User: An arginine sits on a helix of the target, an antibiotic biosynthesis monooxygenase from an unclassified Streptomyces, facing an antibody Fv. How does the antibody meet it?

Target sequence: MSDDGTYWSSASWQVTEGKADEFIARWTDFLNWTNETTDGVLSGRLVRDAGDPHHFLSFGSWRDADAIDAWRADPQFAVHFGACRAVCEDVRAASYEVVVSG

Starting antibody: VH: QVQLQQSGTELKKPGASVKISCKATGYISPFDGMEWIKQRPGHGLEWIGEIFPKKGMTNYNENFKGKATFTANTSSNTVYMQLSSLTSEDSAVYYCARHDKITDKRYWGQGTLVTVSA VL: DIVMTQSQKFMSTSVGDRVSVTCKASQNIEDLLAWYQEKPGQSPKTLIYSASKRFSGVPDRFTGSASGTDFTLTITNVQSEDLAEYFCQQQAKYPFTFGGGTKLEIK

Computed backbone of the complex, before any changes:
Amino acid sequence: MSDDGTYWSSASWQVTEGKADEFIARWTDFLNWTNETTDGVLSGRLVRDAGDPHHFLSFGSWRDADAIDAWRADPQFAVHFGACRAVCEDVRAASYEVVVSG
Amino acid sequence: QVQLQQSGTELKKPGASVKISCKATGYISPFDGMEWIKQRPGHGLEWIGEIFPKKGMTNYNENFKGKATFTANTSSNTVYMQLSSLTSEDSAVYYCARHDKITDKRYWGQGTLVTVSA
Amino acid sequence: DIVMTQSQKFMSTSVGDRVSVTCKASQNIEDLLAWYQEKPGQSPKTLIYSASKRFSGVPDRFTGSASGTDFTLTITNVQSEDLAEYFCQQQAKYPFTFGGGTKLEIK
């Protein structure tokens, strides 16, 4: 039985050379805020690209899509997301629905 | 590629209300807020708030709660701001903007002049 | 609310010069500051985000920098088309407040 939700948020973060530790700290603050204040979040993960130590993917698992929408609409989302972006060269983000589970 | 077209100049008397529109052409991402910004001569720019049109979620600057109300019509891809109980201090240019929160870029409408005078 | 102060309301310069527009935050906002340009008769446009990063299409002669809570937009080799009002905005704390603006005139 998976504890993960049907809906996922994800972003790809290309972090500025030399800023990986700062990025991890800012993303950790973002996760902590998310867990404390956002209804419907189930889990969050930040993973580092094994081939590029400044490239990361983040994943959030959510109970429903409305929770993701409410999260993104919170003014504090822009603050935390912006803090993470500020130490990156490029960021791409999207929402996903699980279509295959194993 | 999103272009924003705002409604035209408004001349109003104190105590009236006004509703101005902002129509978007093109795709608006779920990460985009549709913002409203006030500009008075000598006072710079003031962020009024934002609406996320798909679900109608809103965030207001506390100084504008009770003054400004946002709504959206998703079938026409249009957002609205209503200003109530107008005074001369509401005379300003009002911009709508699409704020891409991933890139932090804003795409601005052309502005709507509202003039309040007896 | 975080107060953003642009102490110079009006500045005059000449084509080819170097000019600096300043903005001070009332508290620490890290690097979460943007600069906007509003040319006469046009809507504002973003020049700088994250204190020092240029948006695509913004000329190299526009640079942003920060020292503590003091932020600077520097324009080198000023061109006649740089005639505009320049605004800063903090993006660290809701509500996201703007500076009062600095009008740049080109002689």

Reply: Every structure and binding effect here is computed, not measured. HC and LC mark the antibody's heavy and light chains, each numbered sequentially, and unmarked residues are the target's. That arginine, R85, forms a salt bridge with HC D104 and hydrogen bonds to the backbone of HC K101 and HC I102.

User: The first step changes I to E at HC position 102, E to D at LC 30 and K to S at LC 53. What happens?

Reply: HC I102, in CDR-H3, rests against F81, V91 and A93, LC E30 pairs with R26, and LC K53 hydrogen bonds to the C88 backbone. The predicted loss is large. No reliable pose emerges, though charge on a hydrophobic patch is a plausible cause.

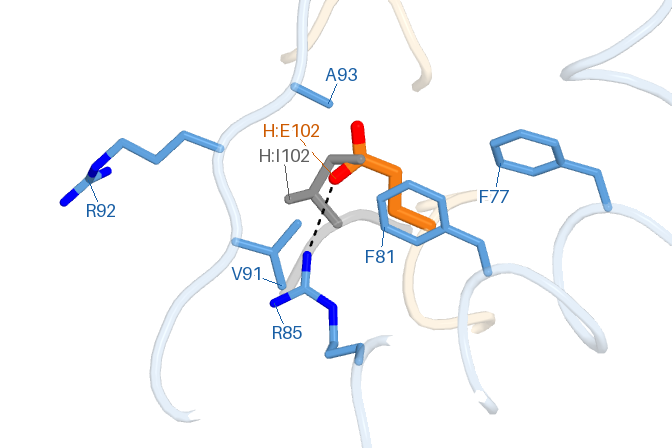
I to E at HC 102 near F81, V91 and A93, with the old side chain gray, the new one orange and target residues blue. Throughout, dashed lines are the polar contacts of just the one model drawn; the text goes by what most predictions agree on, which may be fewer bonds.

User: What about P to W at HC position 30?

Reply: This CDR-H1 proline only grazes R72. Predicted affinity is much lower. The pose is uncertain, but tryptophan may crowd the site or unsettle a loop that proline stiffens.

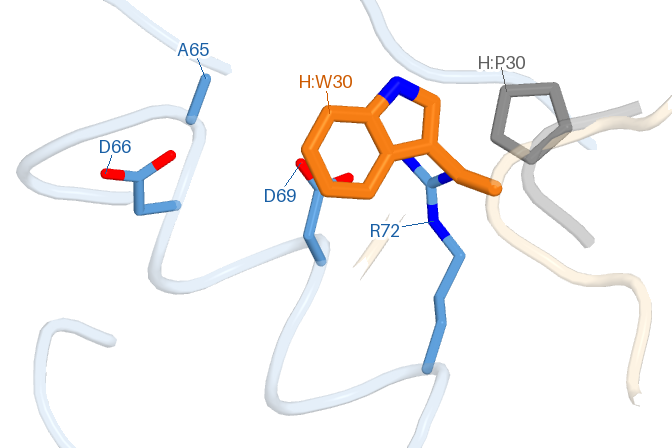
P to W at HC 30, overlaid on the earlier pose near D69 and R72.

User: And N to W at HC 59, D to N at LC 31 and K to S at LC 93?

Reply: HC N59 hydrogen bonds to the A73 backbone and touches P75, LC D31 pairs with R26, and LC K93 has no lasting contact. The combination is expected to hurt. Without a dependable pose, I can only suspect the loss of those polar links.

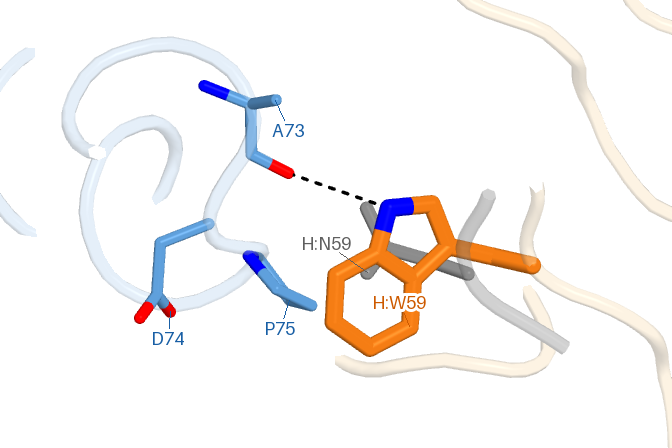
N to W at HC 59 near A73 and P75.

User: T to S at HC 103?

Reply: The threonine brushes R85. Predicted affinity is essentially unchanged, so threonine stays. Serine makes the same faint contact, suggesting the methyl group contributes little.

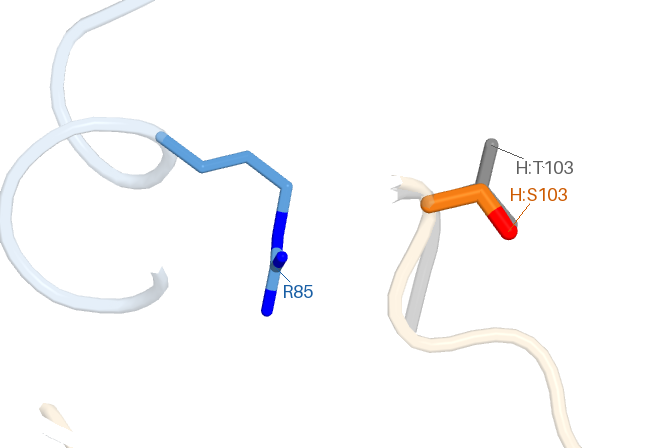
T to S at HC 103 beside R85.

User: N to Y at HC 59, K to L at HC 101 and K to S at LC 53?

Reply: These residues hydrogen bond to A73, R85 and C88, respectively. Predicted affinity decreases sharply. The pose is unresolved, and the changes cannot be judged separately.

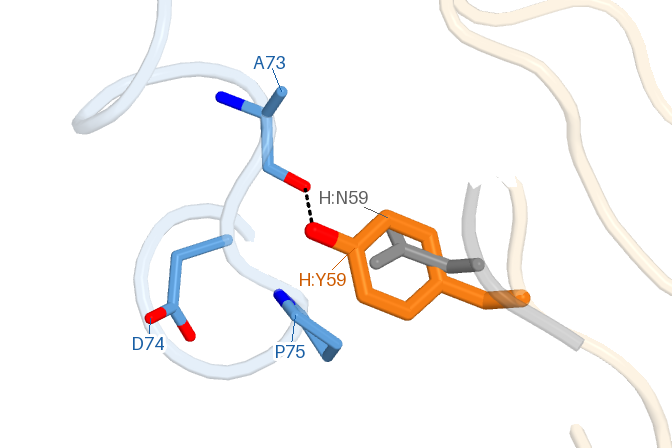
N to Y at HC 59 near A73 and P75.

User: I to R at HC 102 alone?

Reply: The isoleucine covers F81, V91 and A93. By the model, the variant is far less likely to bind. No trustworthy pose results, but both charges have now featured in losses here, suggesting this patch needs a nonpolar partner.

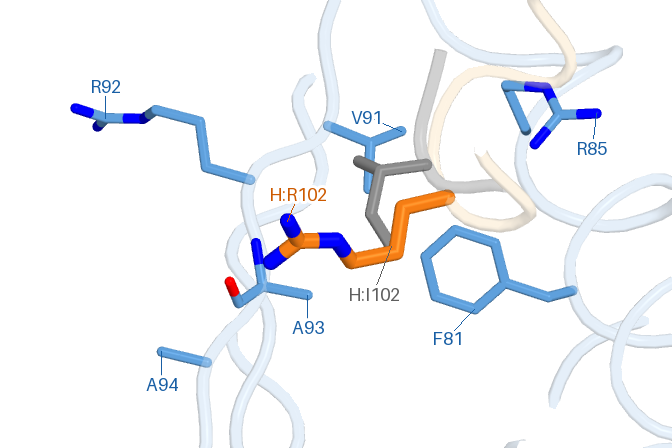
I to R at HC 102, overlaid on the earlier pose near F81, V91 and A93.

User: F to Y at HC 52, N to G at HC 59 and F to Q at LC 96?

Reply: HC F52 lies against A73, HC N59 bonds to its backbone, and LC F96 meets A78 and V79. This is a predicted loss. The pose is unclear, though more polar side chains may suit these nonpolar residues poorly.

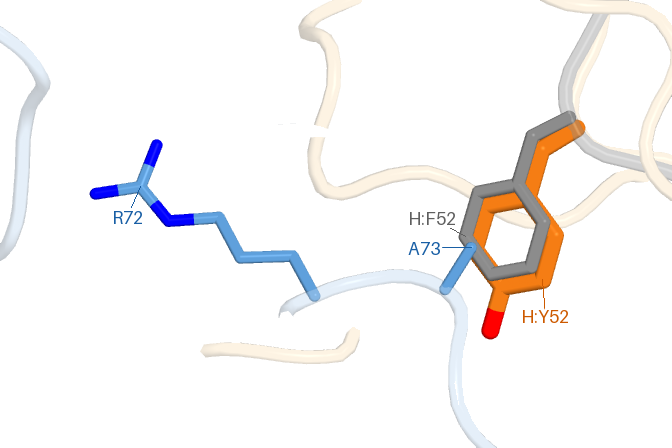
F to Y at HC 52 near R72 and A73.

User: N to V at HC 59, L to Y at LC 32 and A to G at LC 92?

Reply: HC N59 holds A73, LC L32 skims V79, G82, A83 and A86, and LC A92 just reaches V79. Predicted affinity is far lower. No firm pose explains it, but tyrosine could be too bulky so near the helix.

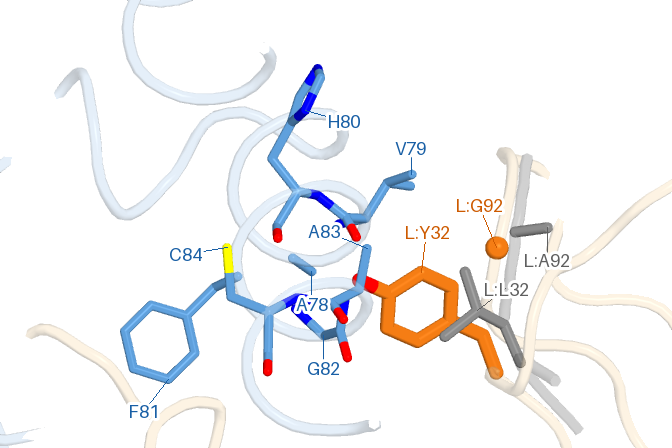
L to Y at LC 32 and A to G at LC 92, overlaid on the earlier pose near V79, G82 and A83.

User: A to H at LC 92?

Reply: This CDR-L3 alanine hardly touches V79. Predicted affinity increases, making this the best design so far. Histidine sits against V79, LC L32 settles onto G82, and LC K53 gains a hydrogen bond to the E89 backbone. The larger side chain probably fills a gap and helps seat the light chain.

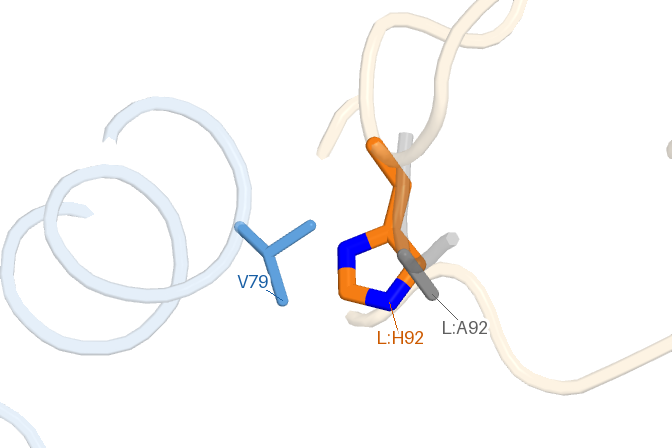
A to H at LC 92 beside V79.

User: From that design, E to Y at LC 30?

Reply: This CDR-L1 glutamate forms a salt bridge with R26. Predicted affinity holds about level, and glutamate stays. Tyrosine lies against R26, A83 and A86, while HC K54 gains a salt bridge with D69. These contacts may offset the lost charge pair.

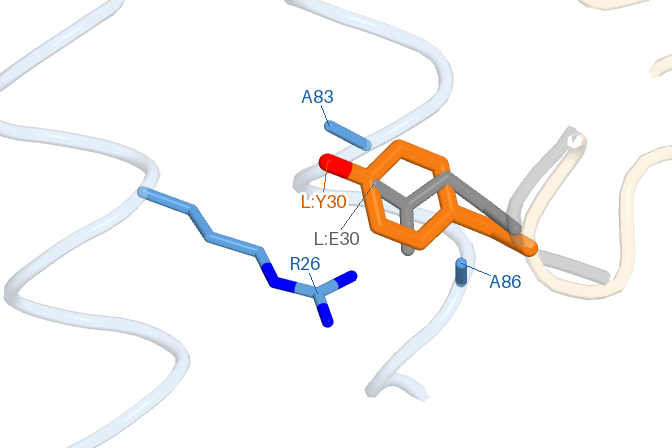
E to Y at LC 30 near R26, A83 and A86.

User: M to R at HC 57, K to I at HC 101 and D to E at LC 31?

Reply: HC M57 spans D69, A70 and A73, HC K101 bonds to R85 through its backbone, and LC D31 now touches A86. The set is expected to hurt badly. With no credible pose, the cause remains open.

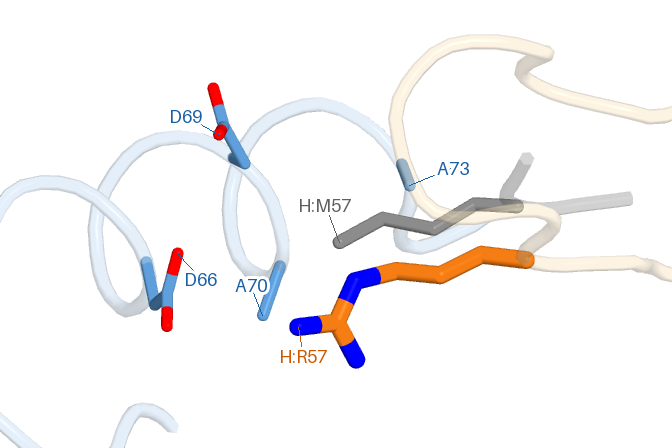
M to R at HC 57 near D66, D69, A70 and A73.

User: N to D at HC 59, L to G at LC 32 and Y to I at LC 94?

Reply: HC N59 and LC Y94 both meet P75, and LC L32 covers G82. A large predicted loss follows. The pose is doubtful, but aspartate cannot donate asparagine's side-chain hydrogen bond, and the smaller LC residues may leave gaps.

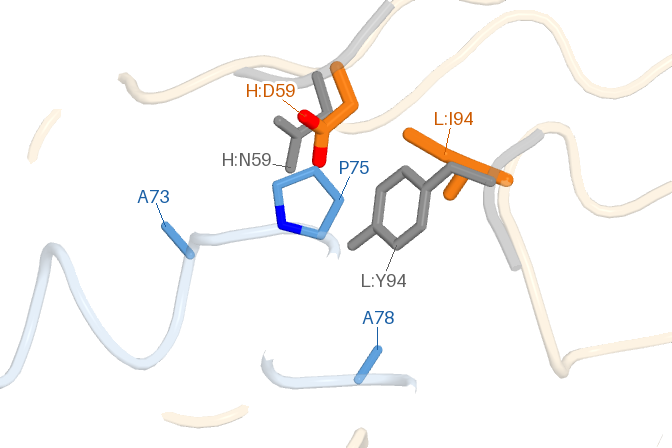
N to D at HC 59 and Y to I at LC 94 near A73, P75 and A78.

User: H to D at LC 92?

Reply: The histidine leans on V79. Predicted affinity decreases steeply. No convincing pose forms. Since the smaller alanine is tolerated, charge beside the valine is a likelier problem than size.

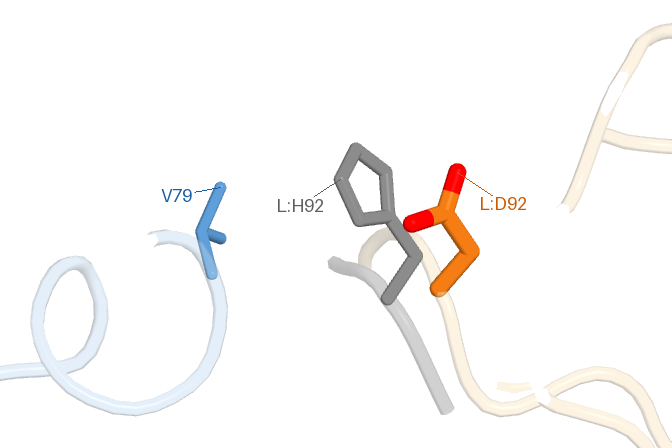
H to D at LC 92 beside V79.

User: F to M at HC 52?

Reply: This CDR-H2 ring covers A73. Methionine is much less likely to bind, by the model. The pose is unsettled, but a flexible chain may be a poor substitute for a flat, rigid ring.

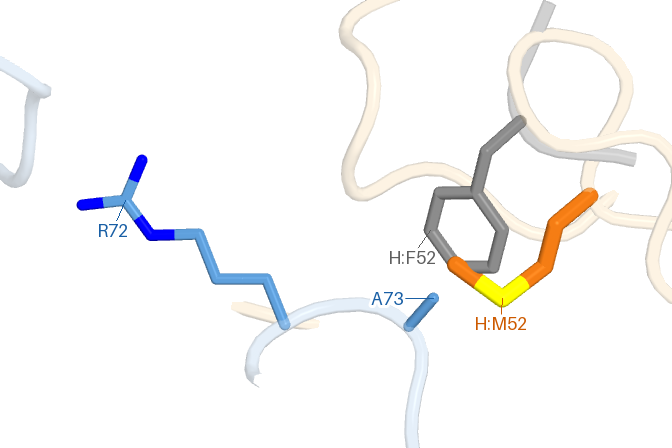
F to M at HC 52 near R72 and A73.

User: K to H at HC 55, M to R at HC 57 and D to E at LC 31?

Reply: HC K55 pairs with D66 and touches D69, HC M57 spans D69, A70 and A73, and LC D31 meets A86. Together they give a predicted gain, and all are carried forward. HC R57 takes over the D66 salt bridge while reaching A70 and A73, which suits its long stem and charged tip. HC H55 rests on D69, and LC E31 has no persistent contact. The same HC 57 and LC 31 changes appear in an earlier loss, so either isoleucine at HC 101 is harmful or they need HC H55.

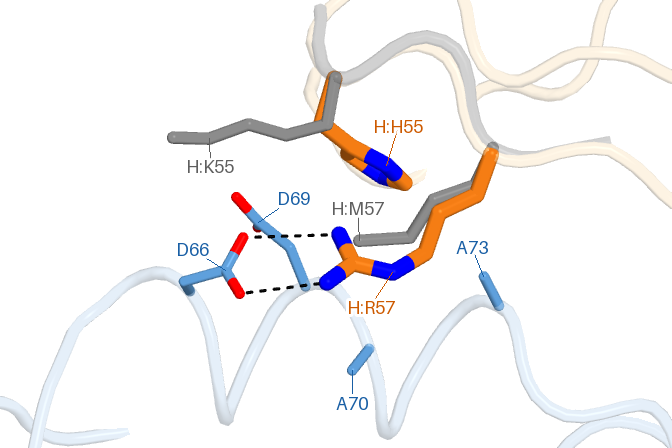
M to R at HC 57 and K to H at HC 55 near D66, D69, A70 and A73.

User: R to L at HC 57, L to R at LC 32 and F to V at LC 96?

Reply: HC R57 pairs with D66, LC L32 covers G82, and LC F96 now only grazes A78. Predicted affinity is much lower. There is no secure pose, but leucine cannot keep the salt bridge, and the new arginine may repel R85.

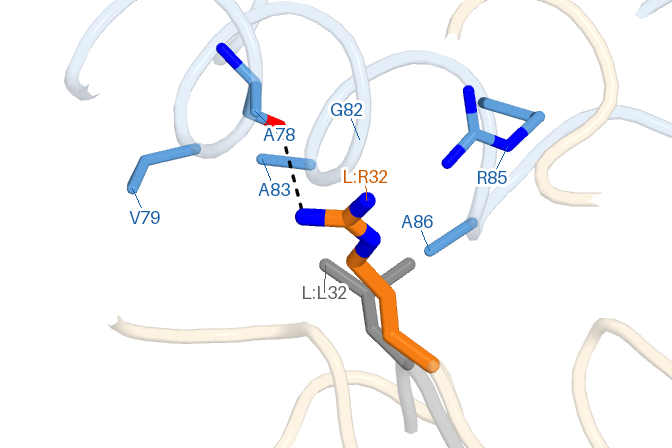
L to R at LC 32 near G82 and R85.

User: D to G at HC 104, L to E at LC 32 and S to Q at LC 50?

Reply: HC D104 forms a salt bridge with R85, LC L32 covers G82, and LC S50 now just brushes R85. Predicted affinity is higher, and all three are kept. LC E32 pairs with R85 while still touching G82, and LC Q50 lies along R85 and hydrogen bonds to it. HC G104 scarcely touches it, and LC K53 loses its C88 bond. The light chain may hold the arginine better, though no single change can claim the credit.

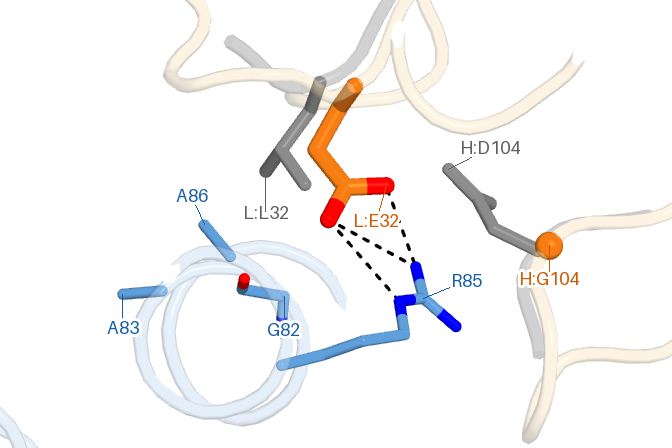
L to E at LC 32 and D to G at HC 104 near G82 and R85.

User: Which design is best overall?

Reply: That last one, with a confidently modelled interface and far higher predicted affinity than the start. It carries HC H55, R57 and G104, and LC E31, E32, Q50 and H92.

Final antibody: VH: QVQLQQSGTELKKPGASVKISCKATGYISPFDGMEWIKQRPGHGLEWIGEIFPKHGRTNYNENFKGKATFTANTSSNTVYMQLSSLTSEDSAVYYCARHDKITGKRYWGQGTLVTVSA VL: DIVMTQSQKFMSTSVGDRVSVTCKASQNIEEELAWYQEKPGQSPKTLIYQASKRFSGVPDRFTGSASGTDFTLTITNVQSEDLAEYFCQQQHKYPFTFGGGTKLEIK

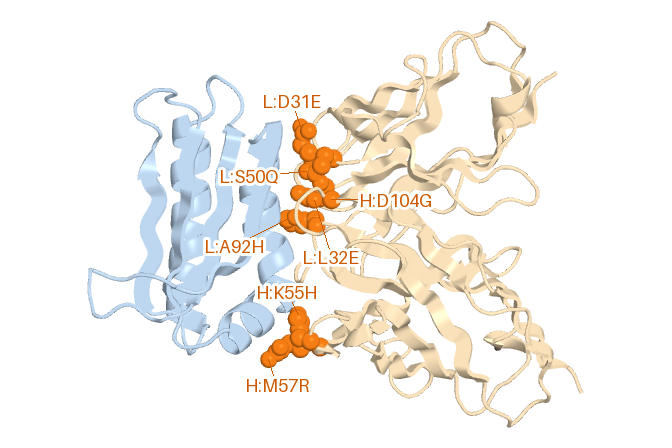
The final complex, with the target pale blue, the antibody pale orange and changed side chains as orange spheres.

User: What does this target want from a binder?

Reply: The predictions favor surrounding R85 with an acid at LC 32, an amide at LC 50 and the backbone of HC 101 and 102. They favor isoleucine at HC 102 against V91 and A93, phenylalanine at HC 52 over A73, and arginine at HC 57 for D66. Histidine is preferred at LC 92, although its V79 contact is not evident in the final interface. R26 accepts glutamate or tyrosine at LC 30. Aromatic HC F31 and LC Y94 supply further packing, and HC N59 is worth keeping, though its replacements always come with other changes.

They argue against charge at HC 102, aspartate at LC 92, methionine at HC 52 and tryptophan in place of HC P30.